Student: The target is thioredoxin from an unclassified Armatimonadota bacterium: MSNPIIQLTTANFKSEVLDNETPILIDFWAPWCGPCRAMKPILAEVAETVAGKARIAQLNVDDEPEIASIFGISSIPTCYLMKGNRALTSFTGVLPPGEVASRILAKVDTV

The starting antibody Fv, numbered sequentially along each chain, is: VH: QVQLVQSGGGLVKPGGSLRLSCAASGFDIELSRLSWIRQAPGKGLEWVSDINYILDITEYADFVKGRLTISRDNVKNSMYLHMNSLRVEDTAVYYCARHFVGSAVWGQGTLVTVSA VL: EIVMTQSPGTLSLSPGETATLSCRASQMVDSIFLAWYQQRRGQAPRLLIYGASNRPTDTPDRFRGSGSGTDFILTISRLEPEDFAVYYCQYYDIGLSTFGQGTKLEIK

This is the structural model for those sequences.
């Protein structure tokens, strides 16, 4: 049941993000980024809170520099909320799980 | 193998139109930022336009706005530059390129000559 | 709005020497958006350096990029005959791309 955190790569980006109309929050991160490591437990909590309305994903910028460049990622962690090829919102830095969930629900509920 | 193969150039009179084609293989243009870049004979590189499907962004240099239109066909995995109202100063080799961090792919270039 | 200015316009050196090429941005830029390209006569440009200092796998280690903010440098050690070409810096971010005017590296 669940809303598992999706690990995005170039291989699955099209099917998980572009071709899927369910909103998805993408966390851009890297192993060398201390604050980024704090996001995983936050995102797990957020995934439970937004289940059925949005999906949660992570993209390692060291492994997928092409996609990170396309998003213009210049600091991490950075999150983008996507619906298809539309960016609904974005934010940089670590936020509490309630704040992350609130930002997601504010955008997915305005459809 | 990753490559961009261009076609569609040629000689045209001022005021005329052309469509340049850029066919990609070995990667999905939908997951890339693609550019048109031109180089007049003996001159430097000049950015013309970009297309970024992931963020739905299309941008043009000021000197071409209203005259050139970039588009793509995801089924054919191809990008196009629709050129209208051409001027003599548009004479250049036009490159398509995959804009990138860590690797770059450039087409072979297509010559467009605009002369009366 | 952002202008990339390269200097010198032409640099005349001999094989074995070290070339230093400059690229200056008109305002502060994030170095992750700075790239260097080589263009040999009659060829399409080729990526040498990305993110100001990172080499793709096909870029020889004698090519080194450095700099941040407004000032960026490409250094080419132990020049080989094939290194005598034109070099361009490029700034690119999500909605803007611009090239410097180029530096021609020619054999003395």
């Amino acid at each position: 049941m669940s809303n598992p955190i999706i690990q995005l790569t170039t291989a699955n980006f099209k099917s998980e993000v572009l071709d899927n109309e369910t909103p998805i929050l993408i966390d851009f991160w890297a192993p060398w980024c201390g604050p980024c490591r704090a996001m995983k437990p936050i995102l797990a909590e957020v995934a439970e809170t937004v289940a059925g309305k949005a999906r949660i994903a992570q993209l390692n910028v060291d492994d997928e520099p092409e996609i990170a460049s396309i998003f213009g990622i210049s600091s991490i962690p950075t999150c983008y909320l996507m619906k298809g090829n539309r960016a609904l919102t974005s934010f940089t830095g670590v936020l509490p799980p309630g704040e992350v969930a609130s930002r997601i629900l504010a955008k997915v509920d305005t459809v | 193998q990753v490559q961009l193969v261009q076609s569609g150039g040629g000689l045209v009179k001022p005021g005329g139109s052309l469509r340049l084609s850029c066919a990609a293989s070995g990667f999905d243009i939908e997951l890339s930022r693609l550019s048109w870049i031109r180089q007049a004979p003996g001159k430097g590189l000049e950015w013309v336009s970009d297309i970024n499907y992931i963020l739905d962004i299309t941008e043009y240099a000021d000197f071409v706005k209203g005259r050139l239109t970039i588009s793509r066909d995801n089924v054919k995995n191809s990008m196009y530059l629709h050129m209208n109202s051409l001027r003599v100063e548009d004479t250049a080799v036009y490159y398509c390129a995959r804009h990138f961090v860590g690797s770059a792919v450039w087409g072979q270039g297509t010559l467009v000559t605009v002369s009366a | 709005e952002i202008v990339m200015t390269q200097s010198p316009g032409t640099l005349s050196l001999s094989p074995g020497e070290t070339a230093t090429l400059s690229c200056r941005a008109s305002q502060m830029v994030d170095s992750i958006f700075l790239a260097w390209y080589q263009q040999r006569r009659g060829q399409a440009p080729r990526l040498l350096i990305y993110g100001a200092s990172n080499r793709p796998t096909d870029t020889p280690d004698r090519f080194r990029g450095s700099g941040s903010g407004t000032d960026f440098i490409l250094t080419i050690s132990r020049l080989e005959p094939e290194d005598f070409a034109v070099y361009y810096c490029q700034y690119y971010d999500i909605g803007l791309s611009t090239f410097g005017q180029g530096t021609k590296l020619e054999i003395k």

Tutor: All structures and binding outcomes here are computer predictions, with nothing measured in a laboratory.

Student: What does VH D56N, in CDR-H2, do?

Tutor: It is predicted to be advantageous, so it joins the template, the best design so far. Asp56 and Asn56 both rest against Asn85 in a target loop. Their shapes are nearly identical, which suggests that a neutral amide suits this spot better than a negative charge.

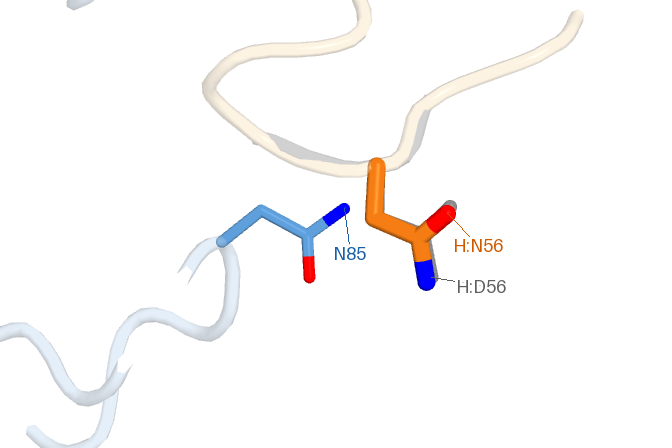
VH D56N beside target Asn85, with the old side chain gray, the new one orange and target residues blue. Dashes in these pictures mark polar contacts in a single prediction; the discussion ignores those that don't recur across predictions.

Student: And VH N52F, in the same loop?

Tutor: That ranks far worse than the template. Asn52 hydrogen-bonds to the backbone of target Ile70, whereas with Phe52 the complex has no reliable predicted arrangement. A phenyl ring cannot make that bond and may also be too bulky.

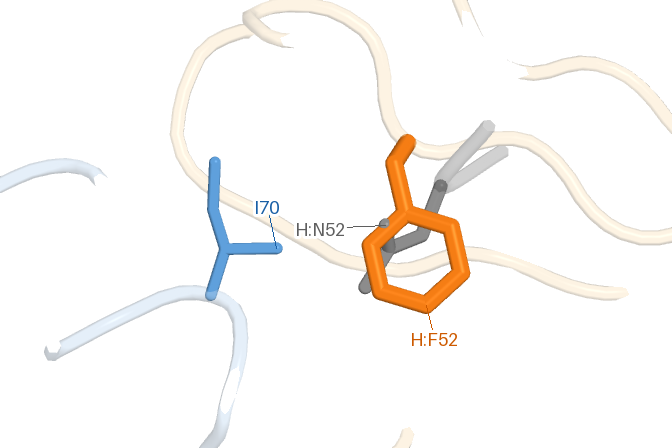
VH N52F with target Ile70.

Student: How does VH I54L, also in CDR-H2, compare?

Tutor: It scores far below the template. Ile54 sits against a hydrophobic patch formed by the target's Phe13, Leu18, Ile70 and Phe71. The leucine variant cannot be placed with confidence. Leucine is just as large and greasy but branches farther from the backbone, so shape probably matters here.

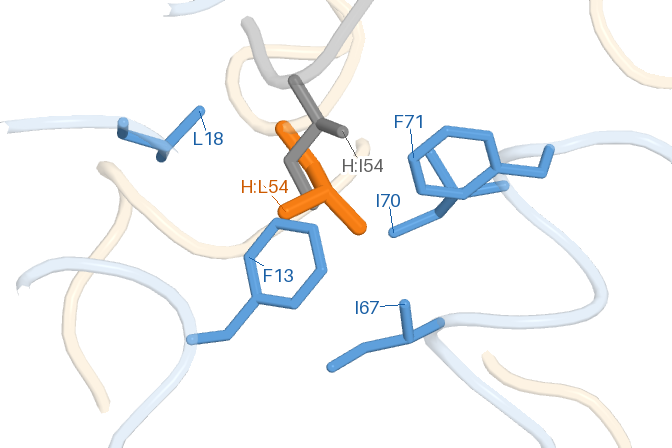
VH I54L overlaid on the earlier pose, with target Phe13, Leu18, Ile70 and Phe71.

Student: What about VL I94M, in CDR-L3?

Tutor: It ranks worse, so isoleucine stays. Ile94 contacts target Phe71, and Met94 reaches Gly72 as well. Meanwhile VH Tyr53 loses its contact with target Leu18 and its backbone hydrogen bond to Asn85. The longer side chain may shift how the antibody sits.

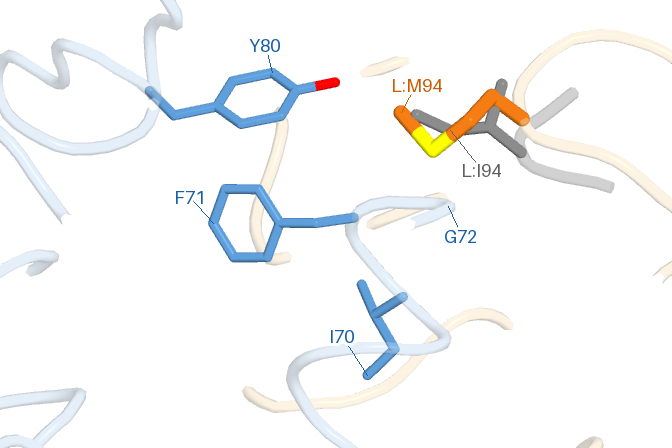
VL I94M with target Ile70, Phe71, Gly72 and Tyr80.

Student: Suppose the mutation is VH I54P.

Tutor: It is predicted to be severely damaging. Isoleucine's fit against the target's hydrophobic patch gives way to an uncertain binding mode. Proline restricts the backbone and removes its amide hydrogen, which could distort CDR-H2.

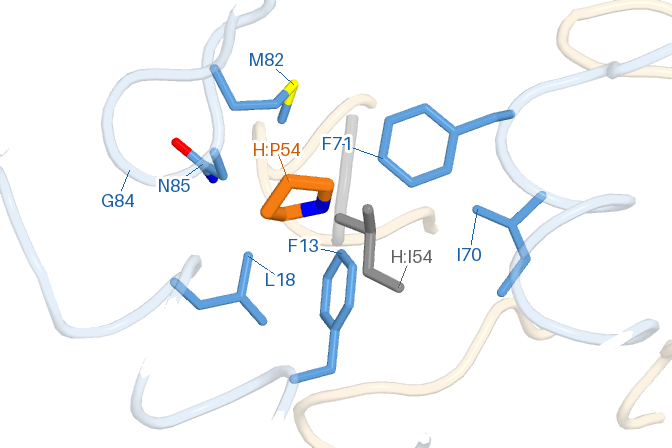
VH I54P overlaid on the earlier pose, near target Phe13, Leu18, Ile70 and Phe71.

Student: How does the neighboring VH L55F fare?

Tutor: Far worse than the template, by the ranking. Leu55 nestles against target Phe71 and Met82, and no dependable pose emerges with phenylalanine. Both residues are hydrophobic, so the likely trouble is fitting a broad, rigid ring.

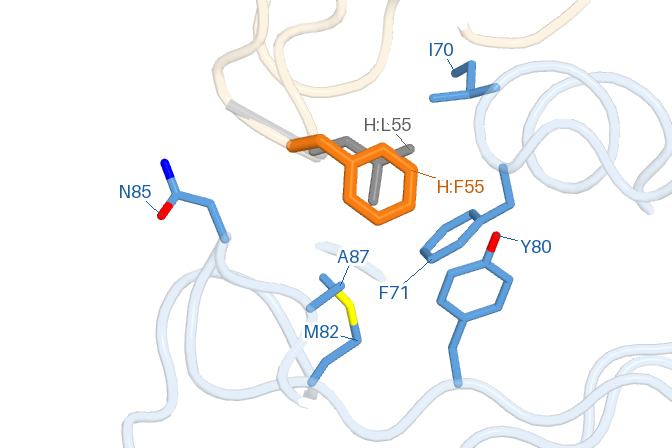
VH L55F near target Phe71, Tyr80 and Met82.

Student: This round combines VH I54W, VH F100N in CDR-H3 and VL D30Q in CDR-L1. What happens?

Tutor: The combination scores far below the template. Beforehand, VH Ile54 occupies the hydrophobic patch, VH Phe100 lies against target Glu66, and VL Asp30 hydrogen-bonds to target Ser74. Afterward, the docking is too uncertain to read. Tryptophan could crowd the patch, asparagine offers less surface, and glutamine changes both reach and charge, but the blame cannot be assigned to any one.

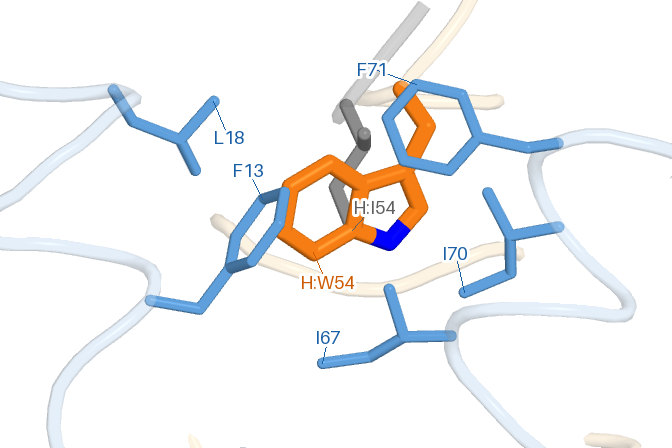
VH I54W overlaid on the earlier pose, with target Phe13, Leu18, Ile70 and Phe71.

Student: What comes of VH L55Y?

Tutor: It is predicted to be very damaging. Leucine's contacts with target Phe71 and Met82 are again replaced by an unreliable pose. Since phenylalanine behaves the same way, the aromatic ring is a likelier cause than the hydroxyl.

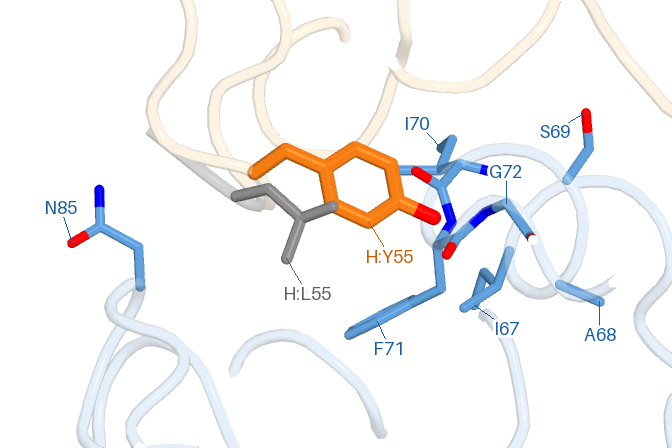
VH L55Y overlaid on the earlier pose, near target Ile70, Phe71 and Asn85.

Student: And VH I54V and VH F100Y together with VL I32F, in CDR-L1?

Tutor: They rank far better, and all three enter the template. VH Val54 keeps target Phe13, Ile70 and Phe71 but lets go of Leu18. Where VH Phe100 met only Glu66, Tyr100 also lies along Ser69 and Ile70 of the same target helix. VL Phe32 contacts target Ser74, as isoleucine did.

Elsewhere, VH Val101 gains a backbone hydrogen bond to target Ser69, while VH Tyr53 loses its links to target Leu18 and Asn85. The antibody may be settling more closely on the helix, though this round cannot divide the credit.

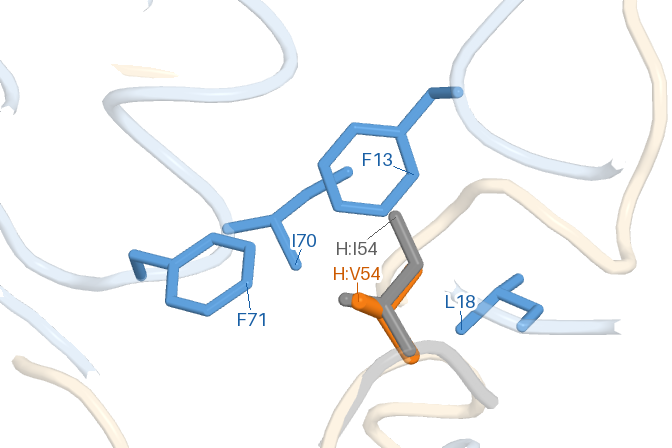
VH I54V with target Phe13, Leu18, Ile70 and Phe71.

Student: Where does VL I94L land?

Tutor: It scores above the template and is carried forward. Ile94 presses on target Phe71, whereas Leu94 only brushes Ile70, Phe71, Gly72 and Tyr80. Lighter contact does not readily explain a gain, though leucine's shape may let the surrounding loops sit more comfortably.

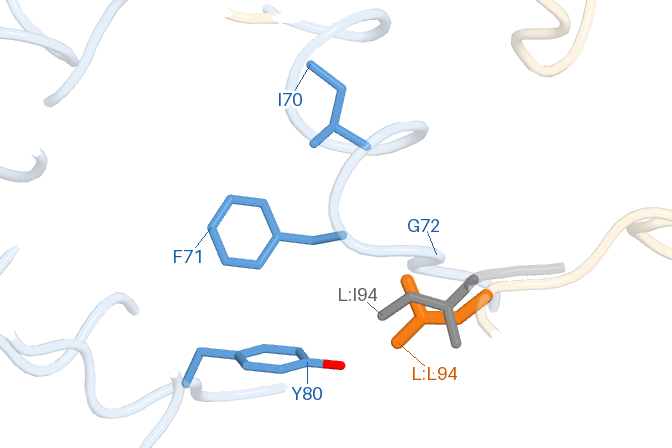
VL I94L with target Ile70, Phe71, Gly72 and Tyr80.

Student: What is the effect of VL F33L, in CDR-L1?

Tutor: The design ranks far worse. Phe33 covers Gly72 and Ser74 in a target loop, while Leu33 makes no lasting contact. VH Tyr100 also loses target Ser69 and Ile70, and VH Val101 loses its backbone bond to Ser69. Glycine leaves the backbone exposed for a flat ring to lie on, and that support may steady CDR-H3 too.

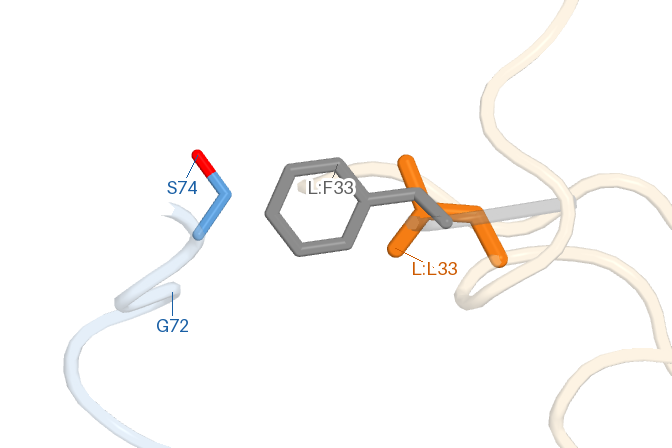
VL F33L with target Gly72 and Ser74.

Student: How about VH V101T, in CDR-H3?

Tutor: It is predicted to be strongly damaging. Thr101 keeps valine's backbone hydrogen bond to target Ser69 and adds another bond to that residue. VL Phe32 gains target Ile73, and VL Leu94 closes in on Phe71 and Gly72, while VH Glu30 stops packing against target Lys14. These contacts do not clearly explain so large a drop. Perhaps the new bond fails to repay the cost of taking a hydroxyl out of water.

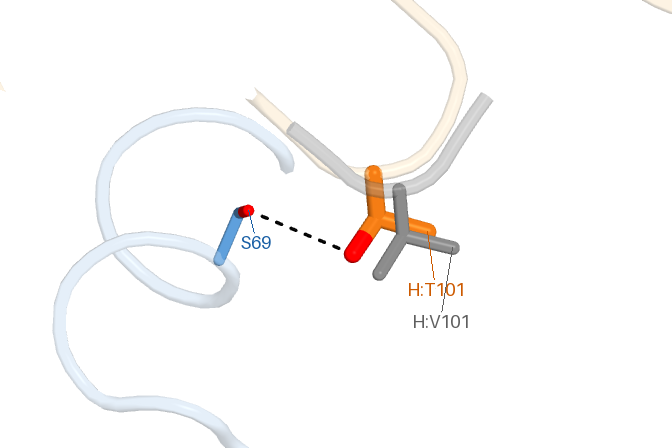
VH V101T with target Ser69.

Student: What if VH N56D restores the original aspartate?

Tutor: That scores far below the template. Either residue contacts target Asn85, and the only addition is VL Phe32 meeting target Ile73. The contacts say little, but the result agrees with the first round and again points to the charge as unfavorable.

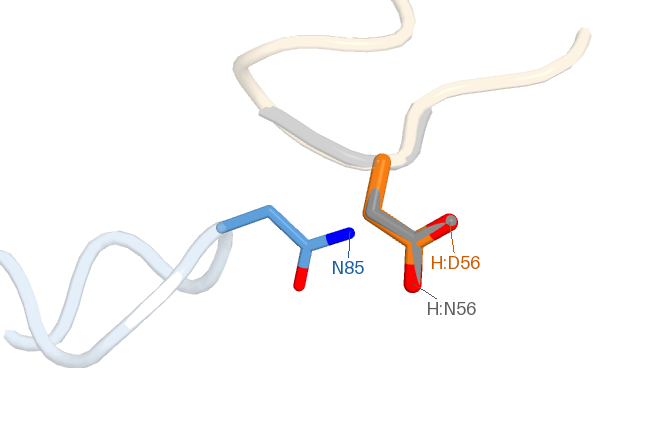
VH N56D with target Asn85.

Student: How does VH S32M, in CDR-H1, turn out?

Tutor: It ranks far worse. Ser32 just grazes target Ile70, whereas Met32 reaches Glu66. New contacts appear between VH Tyr53 and target Asn85, VH Val54 and target Leu18, and VL Phe32 and target Ile73, but VH Tyr100 loses target Ile70. A small residue here probably leaves room for the tyrosine to lie along the helix.

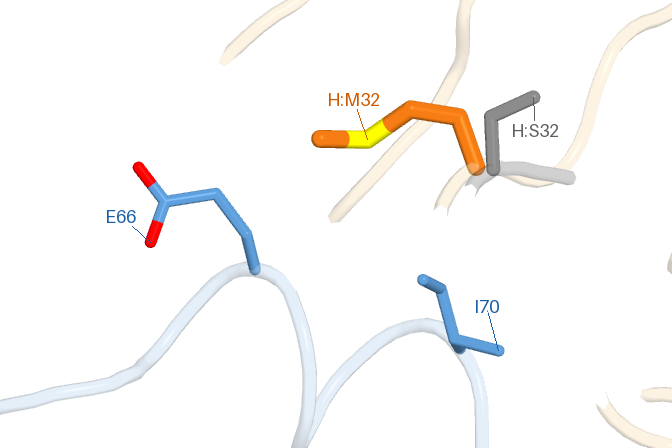
VH S32M with target Glu66 and Ile70.

Student: And VH Y100F, returning to the starting residue?

Tutor: Removing the hydroxyl is predicted to be highly damaging. Phe100 touches target Glu66, Ser69 and Ile70 just as tyrosine does, and VL Phe32 picks up target Ile73. This isolates tyrosine as valuable in the current template, although the contacts do not show why. Its hydroxyl may suit the polar surroundings of Glu66 and Ser69.

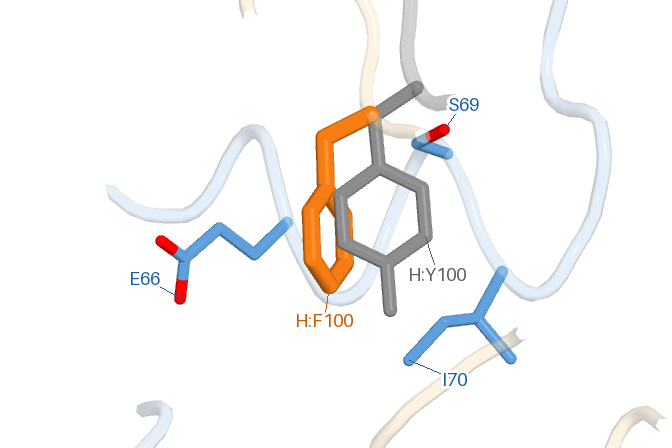
VH Y100F with target Glu66, Ser69 and Ile70.

Student: What does VL L94P do?

Tutor: It scores far below the template. Leucine's light touch across target Ile70, Phe71, Gly72 and Tyr80 becomes packing on Gly72 alone. Proline may bend CDR-L3 unfavorably. As with methionine, a closer approach to Gly72 brings no predicted benefit.

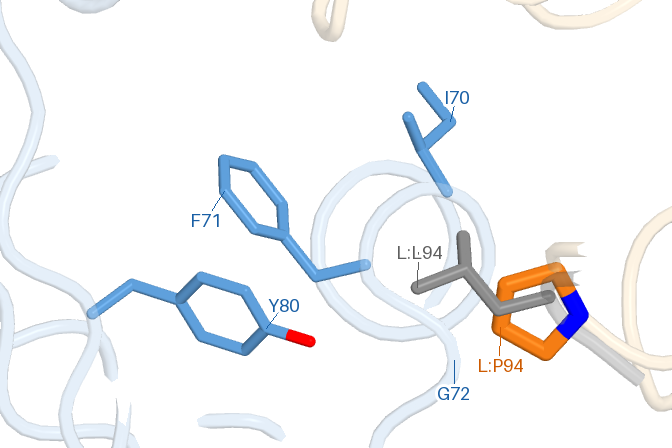
VL L94P with target Ile70, Phe71, Gly72 and Tyr80.

Student: How does VH E30W, in CDR-H1, compare?

Tutor: It ranks worse than the template. Glu30 lies against target Lys14 and forms a salt bridge with it. Trp30 contacts Lys14 and Leu18 but cannot pair with the charge. VH Leu31 gains target Ile67 and Ile70, and VH Tyr53 regains Leu18, yet the added hydrophobic contact apparently does not make up for the salt bridge.

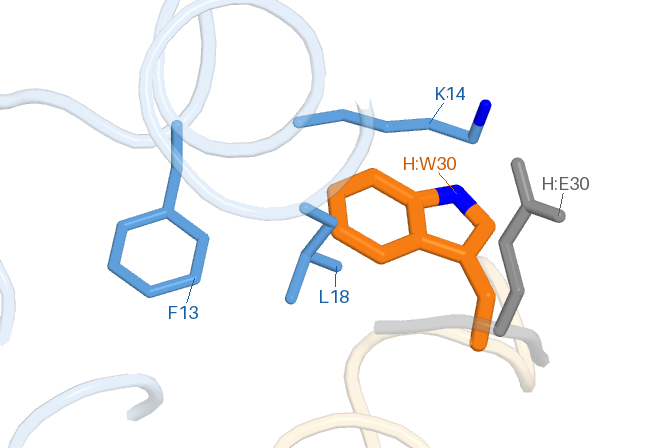
VH E30W with target Phe13, Lys14 and Leu18.

Student: And putting isoleucine back with VH V54I?

Tutor: That is predicted to be very damaging. Ile54 keeps valine's contacts with target Phe13, Ile70 and Phe71 and reaches Leu18 again. With this mutation isolated, valine is clearly preferred in this template. Isoleucine's extra carbon may hold the loop slightly off its best position. Taken with leucine and proline, that suggests a tight site favoring a small side chain that branches next to the backbone.

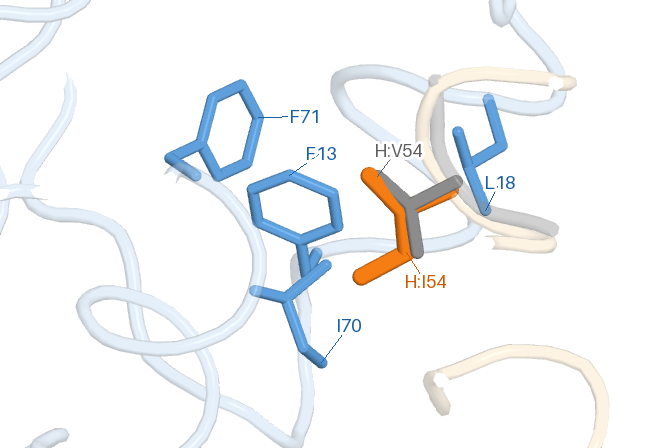
VH V54I with target Phe13, Leu18, Ile70 and Phe71.

Student: Which design is best overall?

Tutor: The template carrying VH I54V, D56N and F100Y with VL I32F and I94L. It ranks far better than the start, and its interface is predicted with confidence.

Its sequence is: VH: QVQLVQSGGGLVKPGGSLRLSCAASGFDIELSRLSWIRQAPGKGLEWVSDINYVLNITEYADFVKGRLTISRDNVKNSMYLHMNSLRVEDTAVYYCARHYVGSAVWGQGTLVTVSA VL: EIVMTQSPGTLSLSPGETATLSCRASQMVDSFFLAWYQQRRGQAPRLLIYGASNRPTDTPDRFRGSGSGTDFILTISRLEPEDFAVYYCQYYDLGLSTFGQGTKLEIK

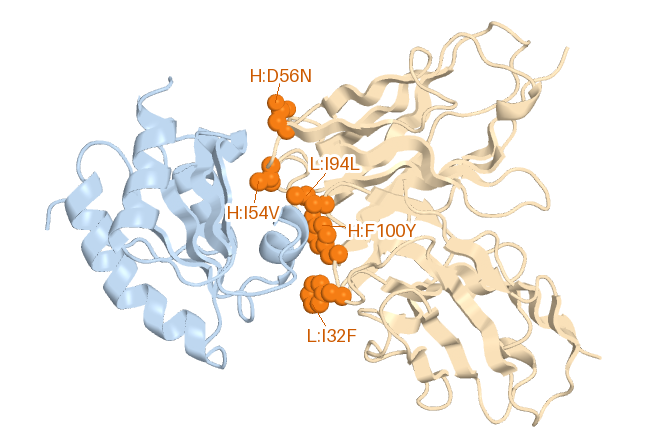
The final complex, with the target pale blue, the binder pale orange and side chains that differ from the start as orange spheres.

Student: So what does this target want from a binder?

Tutor: The predictions favor a close fit around the target's stretch from Glu66 to Ser74 and the hydrophobic patch beside it. In CDR-H2, that means a compact VH Val54 against target Phe13, Ile70 and Phe71, and an aliphatic VH Leu55 against Phe71 and Met82. They are flanked by VH Asn52, bonded to the target's Ile70 backbone, and a neutral VH Asn56 beside target Asn85.

Along the target helix, they favor VH Tyr100 with its hydroxyl, a nonpolar VH Val101 whose backbone bonds to Ser69, and a small VH Ser32. Acidic VH Glu30 pairs with target Lys14.

On VL, the aromatic Phe33 over target Gly72 and Ser74 appears essential, and leucine is the best residue tried at 94. VL Asp30 and Phe32 also meet target Ser74, but neither is tested alone.

The predictions argue against rings at VH 52 and 55, anything larger than valine at VH 54, proline at VH 54 or VL 94, a negative charge at VH 56 and threonine at VH 101. Extra contacts often come with a worse ranking here, so matching shape and polarity seems to count for more than adding surface.